# Nanobody substitutions against a bacterial M24 family metallopeptidase

Target sequence: MSITTQDELAGMQRAGRVVADALAAMREAVVPGATPADIEAVGADILRRHGARAAPVVVYDAPCAAFISVNDAVVHGLPTRTRLRAGDLVKIDVTPQLDGFIADGAITVPVEPSTSRGRRLAQSAERALAS

Starting nanobody (VHH), numbered sequentially like the target: QVQLQESGGGLVQPGGSLRLSCAASGDISSLKFQGWYRQSPGKQRELVATIVDPDVRIHVYSVKGRFTISRENAKNAWYLQMNSLKPEDTGVYYCHAEYKGGIDSWGQGTQVTVSS

Predicted complex (target, then binder):
């Protein structure tokens, strides 16, 4: 067992749970017709519920809870102009700060129904993250 | 259990950079943690950064913006990029791996010395 104090271990675990919870909730929001802002709002709510802050990121004159890209384009902050369509591949990065730790994680999610290739890529990334 | 080997330590001036590498003897996809700890003279070993299953990167505040942990699953390796090094960063750096059941492995350590 590591010689990290119990308080440091618990803080690390709480920071990790914020990322896991945020990514899980944001994944569920990746549906046709949703906007990147809809997805970010879900992540921001999770961070708020845990008492975590997003790392300072300014995109289009706004602080952001997550970086979101659609088919390799960063579309954060443009919610009504970009609606997800089936087959899009959405990348989500979150960086909460909690209890002296900076945690960061990412997922890639195909919008259902999706291409076979996109689904395989998301499944491979998810297995690496979950396992 | 995986065996771990660090490399990349050395002597560097304040403000300099080093990149530490940890090579694992086997597949790292089953590990709960892949991380870096450091031990300064006279102090306890402390966490610097870790990757938590599935792929969450955690850094302590004292290295914010200066150190970055990364991983290459295909190479069974993880790294610590250390920029803007300070004398306070001097210590022995250990890579660490832990399985979901709490069994862990440590490298032998690599010395990092930051001095003018």
């Amino acid at each position: 067992m590591s010689i990290t104090t119990q308080d440091e271990l618990a803080g690390m675990q709480r920071a990790g749970r914020v990322v896991a919870d945020a990514l899980a909730a944001m994944r569920e929001a990746v549906v046709p017709g949703a906007t990147p802002a809809d997805i970010e709002a879900v992540g921001a709510d999770i961070l708020r519920r845990h008492g975590a802050r997003a790392a300072p990121v300014v995109v289009y004159d706004a602080p952001c809870a997550a970086f979101i890209s659609v088919n390799d384009a960063v579309v954060h902050g443009l919610p009504t102009r970009t609606r997800l369509r089936a087959g899009d591949l959405v990348k989500i990065d979150v960086t909460p700060q909690l209890d002296g730790f900076i945690a960061d994680g990412a997922i890639t999610v195909p919008v259902e129904p999706s291409t076979s290739r996109g689904r395989r890529l998301a499944q491979s990334a998810e297995r690496a993250l979950a396992s | 259990q995986v065996q771990l080997q660090e490399s990349g330590g050395g002597l560097v001036q304040p403000g300099g950079s080093l990149r530490l590498s940890c090579a694992a003897s086997g597949d790292i996809s089953s590990l709960k943690f892949q991380g870096w700890y450091r031990q300064s003279p006279g102090k306890q070993r402390e966490l610097v950064a870790t990757i938590v299953d599935p792929d969450v990167r955690i850094h302590v505040y004292s290295v914010k913006g200066r150190f970055t942990i990364s991983r290459e699953n295909a190479k069974n390796a993880w790294y610590l990029q250390m920029n803007s090094l300070k004398p306070e960063d001097t210590g022995v750096y250990y890579c660490h791996a832990e399985y979901k059941g709490g069994i862990d492995s440590w490298g032998q350590g690599t010395q990092v010395t930051v001095s003018s």

Every structure and outcome described here is a computational prediction, not a measurement.

## The CDRs and the target's N-terminal region and strands

Q: With the starting nanobody as the reference, what do F33V in CDR1 and D104H in CDR3 do in step 1?

A: The variant ranks lower. In the reference, binder F33 packs against target M12, while binder D104 rests on target M1 and hydrogen-bonds to its backbone. The variant has no reliable pose, and either substitution could be responsible.

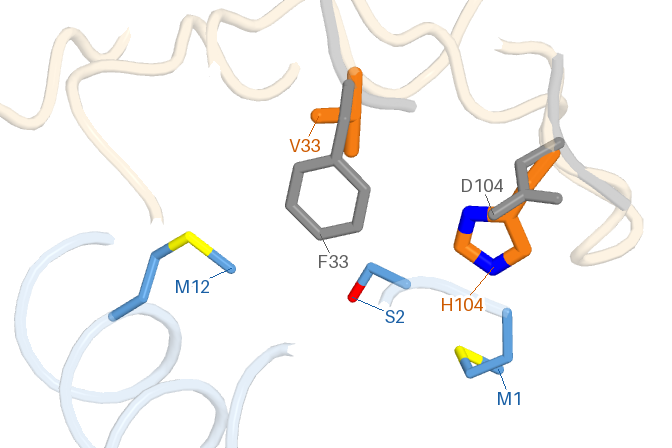
F33V and D104H overlaid on the reference pose near target M1, S2 and M12, with old side chains gray, new ones orange and target residues blue. Throughout, dashed lines are the polar contacts of just the one model drawn; the text goes by what most predictions agree on, which may be fewer bonds.

Q: Step 2 pairs I58Q in CDR2 with D104M in CDR3. What happens?

A: Predicted affinity decreases sharply. Binder I58 lies against target M12, F101 and A103, a nonpolar patch that may suit a polar amide poorly. Methionine also lacks the carboxylate of binder D104, which bonds to target M1. No dependable pose emerges to separate these effects.

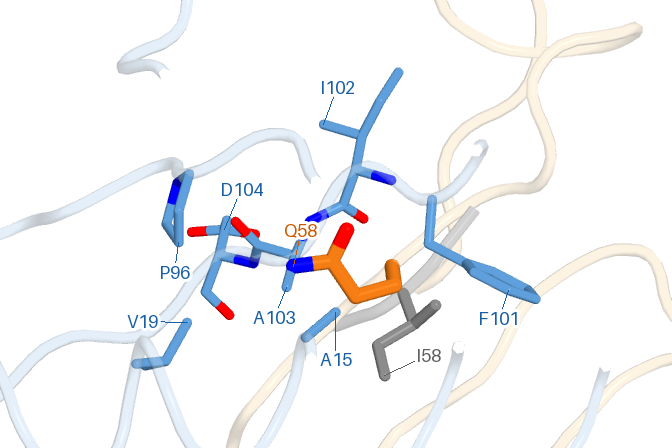
I58Q overlaid on the reference pose near target A15, F101 and A103.

Q: How do F33D and, in CDR2, R57N fare in step 3?

A: Together they rank lower, with an uncertain pose. Binder R57 packs against target D104, and their backbones share a hydrogen bond. Asparagine is shorter and neutral, while aspartate at 33 would put a charge beside target M12. Either could be costly.

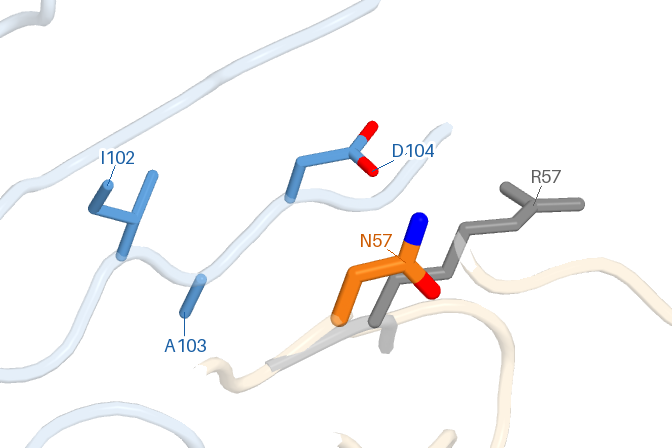
R57N overlaid on the reference pose beside target I102, A103 and D104.

Q: What does F33I do alone in step 4?

A: Predicted affinity decreases. Isoleucine is still hydrophobic, but in this reference it may not replace the ring's contact with target M12. The variant cannot be placed reliably enough to check.

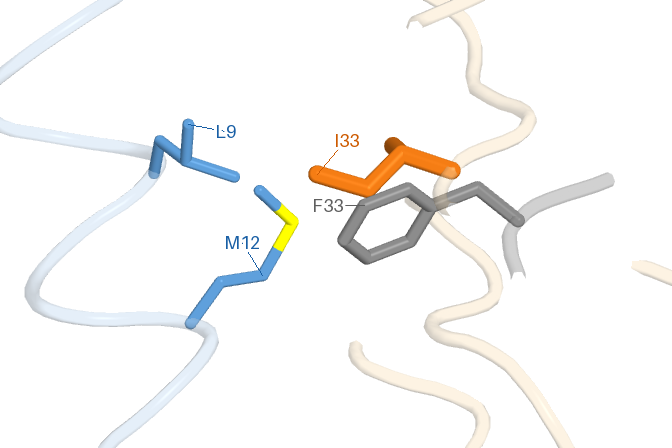
F33I with target L9 and M12.

## CDR2 between helix and strand

Q: Step 5 makes V56L in CDR2. What is the result?

A: The design ranks much lower and has no trustworthy pose. Binder V56 packs against V19 on a target helix. Leucine branches farther from the backbone than valine, so shape may be the difficulty.

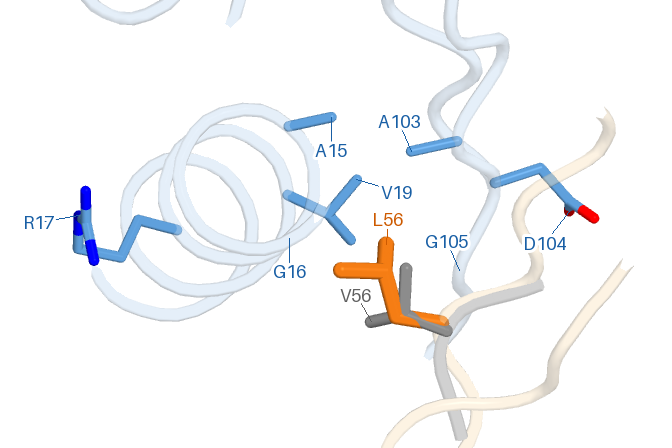
V56L overlaid on the reference pose near target G16, V19 and A103.

Q: What follows from H59K in CDR2 with D104T in step 6?

A: Predicted affinity decreases. Binder H59 forms a backbone hydrogen bond with target I102, which lysine could in principle keep. Threonine may not reproduce the hold of binder D104 on target M1, but the pose is too uncertain to identify a cause.

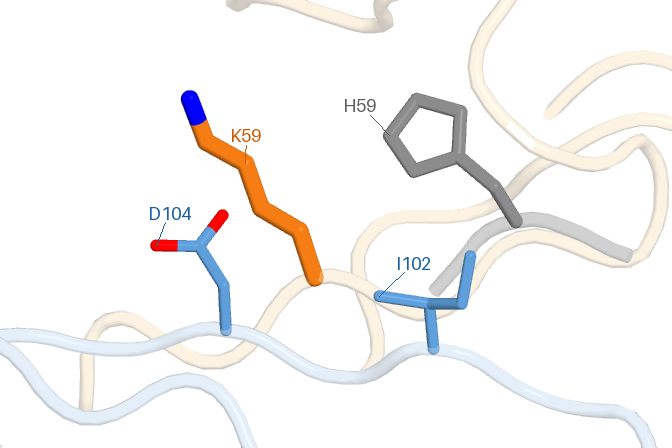
H59K overlaid on the reference pose beside target I102 and D104.

Q: Step 7 tries R57A alone. How does it compare?

A: It ranks far below the reference, with no settled pose. Alanine retains the backbone groups that bond to target D104 but loses arginine's reach and charge. This suggests that the side chain itself matters.

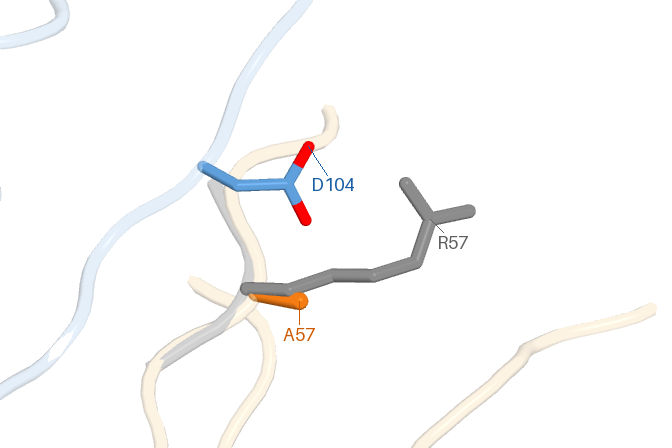
R57A overlaid on the reference pose beside target D104.

Q: What does T50S in CDR2 do in step 8?

A: The variant ranks lower and lacks a clear pose. Binder T50 only grazes target M12, so the contacts explain little. Losing a methyl group may leave this nonpolar spot less well filled.

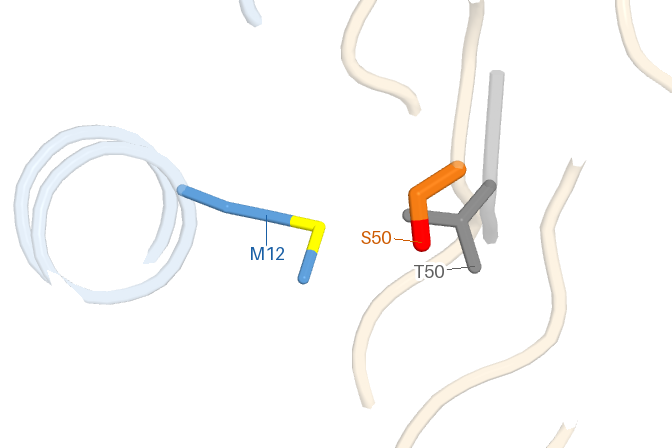
T50S beside target M12.

Q: And I58M in step 9?

A: Predicted affinity decreases steeply, and the pose is unresolved. Methionine is nonpolar, but longer and more flexible than isoleucine. The patch formed by target M12, F101 and A103 may need a compact side chain.

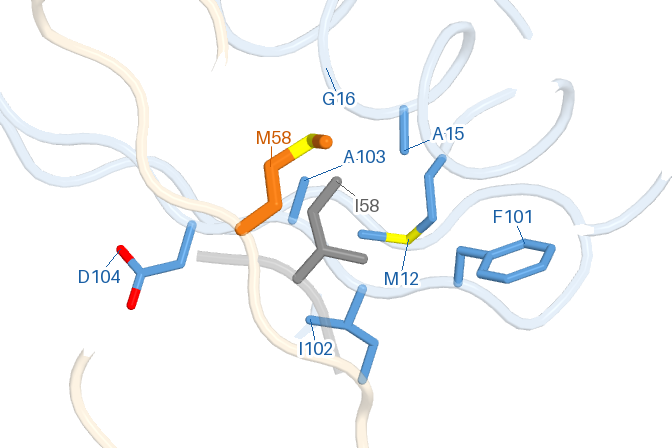
I58M with target M12, F101, A103 and neighbouring residues.

## Around the CDR2 turn

Q: Step 10 combines P54A and R57I. What happens?

A: The pair ranks much lower, without a reliable pose. Binder P54 has no consistent target contact, though proline may shape the loop. Losing arginine beside target D104 could suffice, as in step 7.

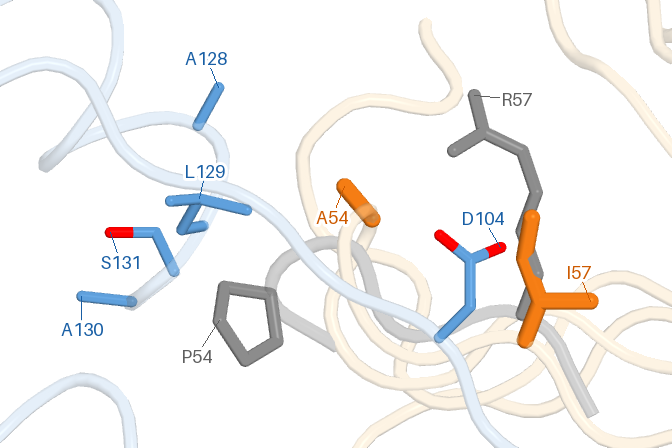
P54A and R57I overlaid on the reference pose near target D104, L129 and A130.

Q: Step 11 combines D55A and V56I. What happens?

A: Predicted affinity increases greatly, and this design becomes the reference. Binder D55 only brushes target D104 and G105, whereas alanine packs against target L129 and A130. Binder I56 keeps the contact with target V19 and adds G16.

Removing a negative charge near target D104 may help. So may adding a carbon while keeping valine's branching at the beta carbon, which leucine lacks. Neither substitution is tested alone, so the credit is shared.

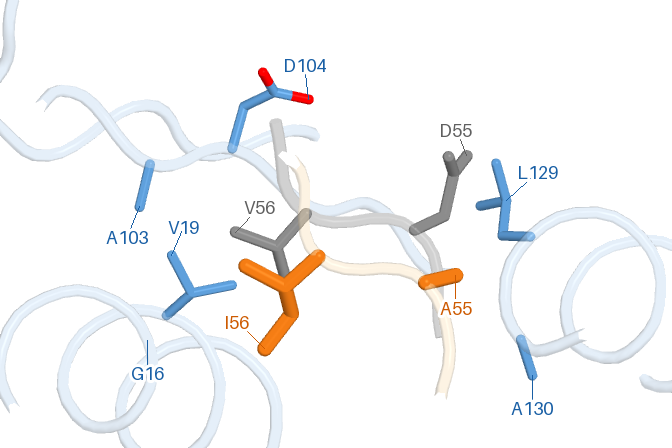
D55A and V56I with target G16, V19, D104, L129 and A130.

Q: What do A55V and R57Y do in step 12?

A: The design ranks far lower. Binder V55 gives up the packing on target L129 and A130 and only skims D104, G105 and A106. Binder Y57 keeps the backbone bond to target D104 but no longer packs against it. Either loss could account for the result.

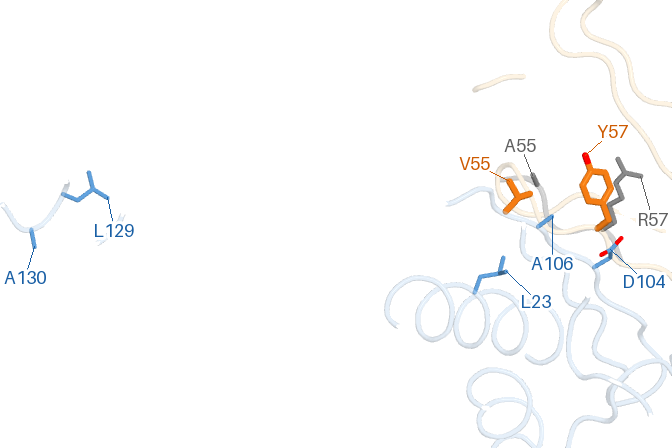
A55V and R57Y with target D104, A106, L129 and A130.

## The surface around target M12 and the adjoining strand

Q: Step 13 makes T50I and I58V. How does the design fare?

A: It ranks higher and replaces the reference. Where threonine hardly reaches target M12, binder I50 packs against both L9 and M12. Binder V58 keeps target M12 and A103 but lets go of F101.

The pose also shifts. In the binder's framework, Y37 gains packing on target T5, L47 gains a backbone hydrogen bond with target E8, and E46 comes near the like charge of E8. Binder V60 loses target F101, and binder Y61 loses target I102. Better nonpolar coverage of the helix plausibly outweighs these costs, though the two substitutions cannot be judged separately.

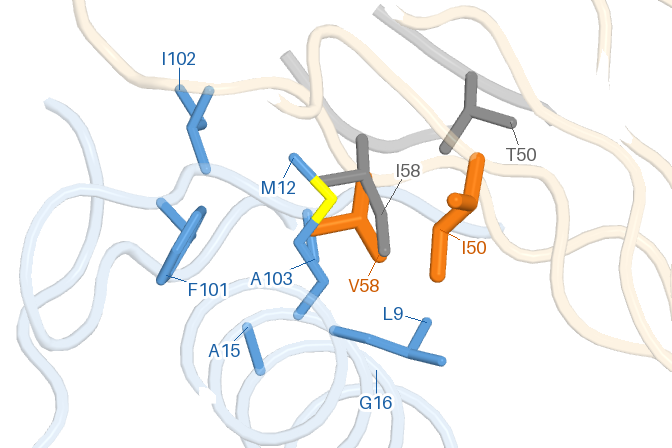
T50I and I58V with target L9, M12, F101 and A103.

Q: What is the effect of R57F with H59I in step 14?

A: Predicted affinity decreases sharply, and no dependable pose remains. In this reference, binder R57 also forms a salt bridge with target D104, which phenylalanine cannot do. Whether isoleucine disturbs the backbone bond from binder position 59 to target I102 is unknown.

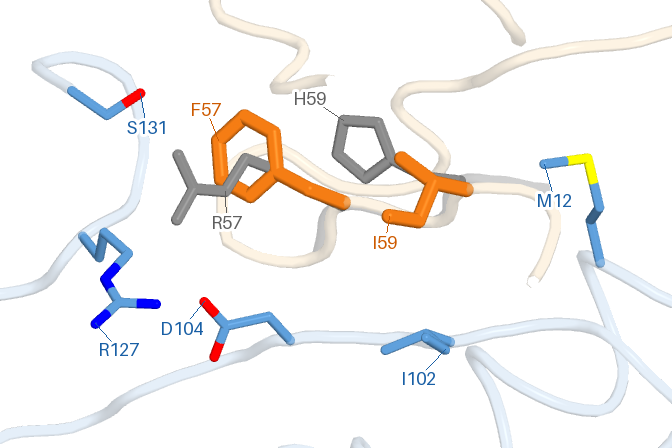
R57F and H59I with target M12, I102 and D104.

Q: How about I50Y with R57M in step 15?

A: This variant ranks much lower, with its placement in doubt. Tyrosine may be too bulky where binder I50 meets target L9 and M12. Methionine offers length at 57 but no charge for target D104.

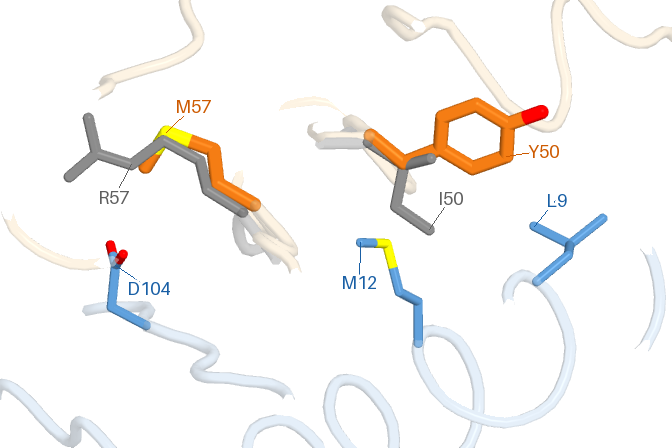
I50Y and R57M overlaid on the reference pose near target L9, M12 and D104.

Q: Step 16 applies F33I to the current reference. What happens?

A: Predicted affinity increases, and the substitution is kept. In this reference, binder F33 lies against polar target Q13 rather than M12. Isoleucine packs against target L9 instead, probably a better hydrophobic match. The same substitution ranks lower in step 4, so its value appears to depend on the pose and the surrounding residues.

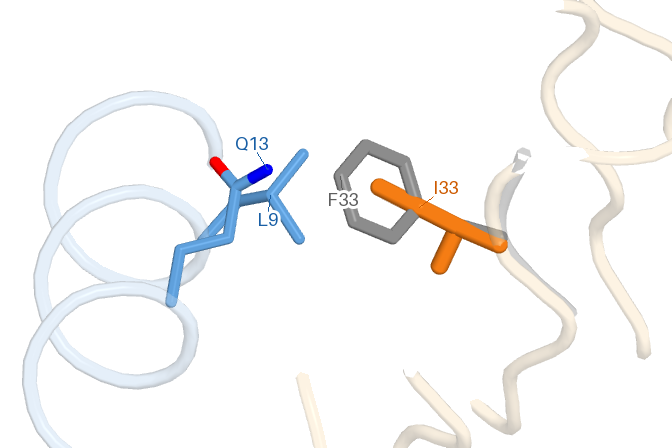
F33I with target L9 and Q13.

## The interface rim in CDR2 and CDR3

Q: What does D53T in CDR2 do in step 17?

A: The design ranks far lower. Neither residue touches the target consistently, so the contacts do not explain this. Aspartate may support the loop's conformation.

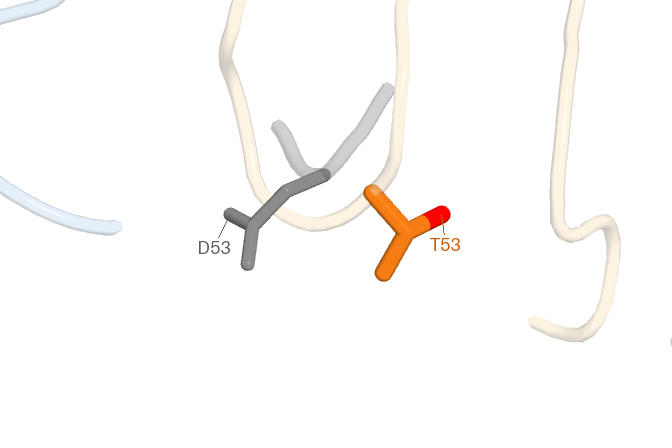
D53T with the reference binder overlaid on the new pose, and no target residue close enough to be drawn.

Q: What does E98M in CDR3 do in step 18?

A: Predicted affinity decreases. Binder E98 only brushes target L9, while methionine packs against it. The contacts do not account for the decline, which shows that added packing need not improve a design.

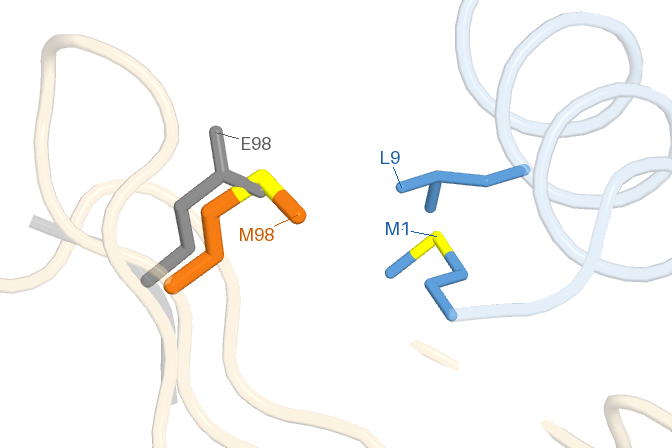
E98M with target M1 and L9.

## What this target wants from a binder

The best design is the reference from step 16, carrying F33I, T50I, D55A, V56I and I58V. It ranks far higher than the starting nanobody, and its interface is predicted with confidence.

Final sequence: QVQLQESGGGLVQPGGSLRLSCAASGDISSLKIQGWYRQSPGKQRELVAIIVDPAIRVHVYSVKGRFTISRENAKNAWYLQMNSLKPEDTGVYYCHAEYKGGIDSWGQGTQVTVSS

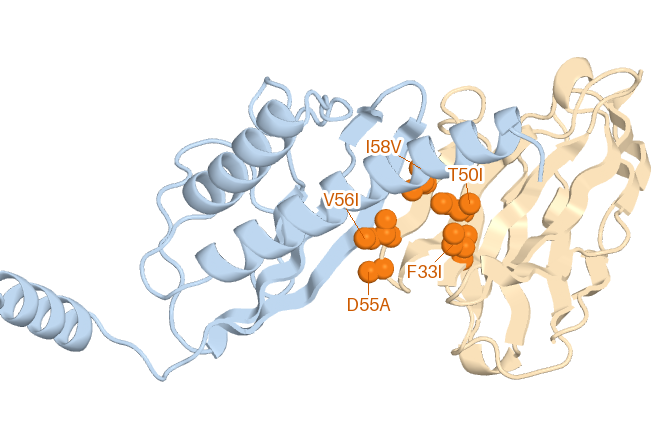
The whole final complex, with the target pale blue, the binder pale orange and side chains that differ from the start as orange spheres.

Along the target's helical surface, the predictions favor compact, beta-branched hydrophobic side chains. Binder I33 covers target L9, I50 covers L9 and M12, I56 covers G16, V19 and A20, and V58 covers M12 and A103. The preference at 33 appears only after the pose shifts. The binder's framework contributes too, with Y37 on target T5 and L47 on E8, L9 and M12.

Along the target's strand, they favor backbone hydrogen bonds from binder R57, H59 and Y61 to target D104, I102 and G100, respectively. Binder Y61 also bonds to target Q97, and binder K64 packs on target I102. Arginine is preferred at 57, where it forms a salt bridge with target D104, and every variant that replaces it ranks lower. Alanine at binder position 55 is favored together with I56, although its packing on target L129 and A130 is not among the final contacts.

The predictions argue against leucine at binder position 56, methionine at 58 or 98, serine at 50 and threonine at 53. Glutamine at 58, tyrosine at 50, valine at 55 and replacements of binder P54, H59 or D104 rank lower only as parts of pairs, so the case against them is weaker.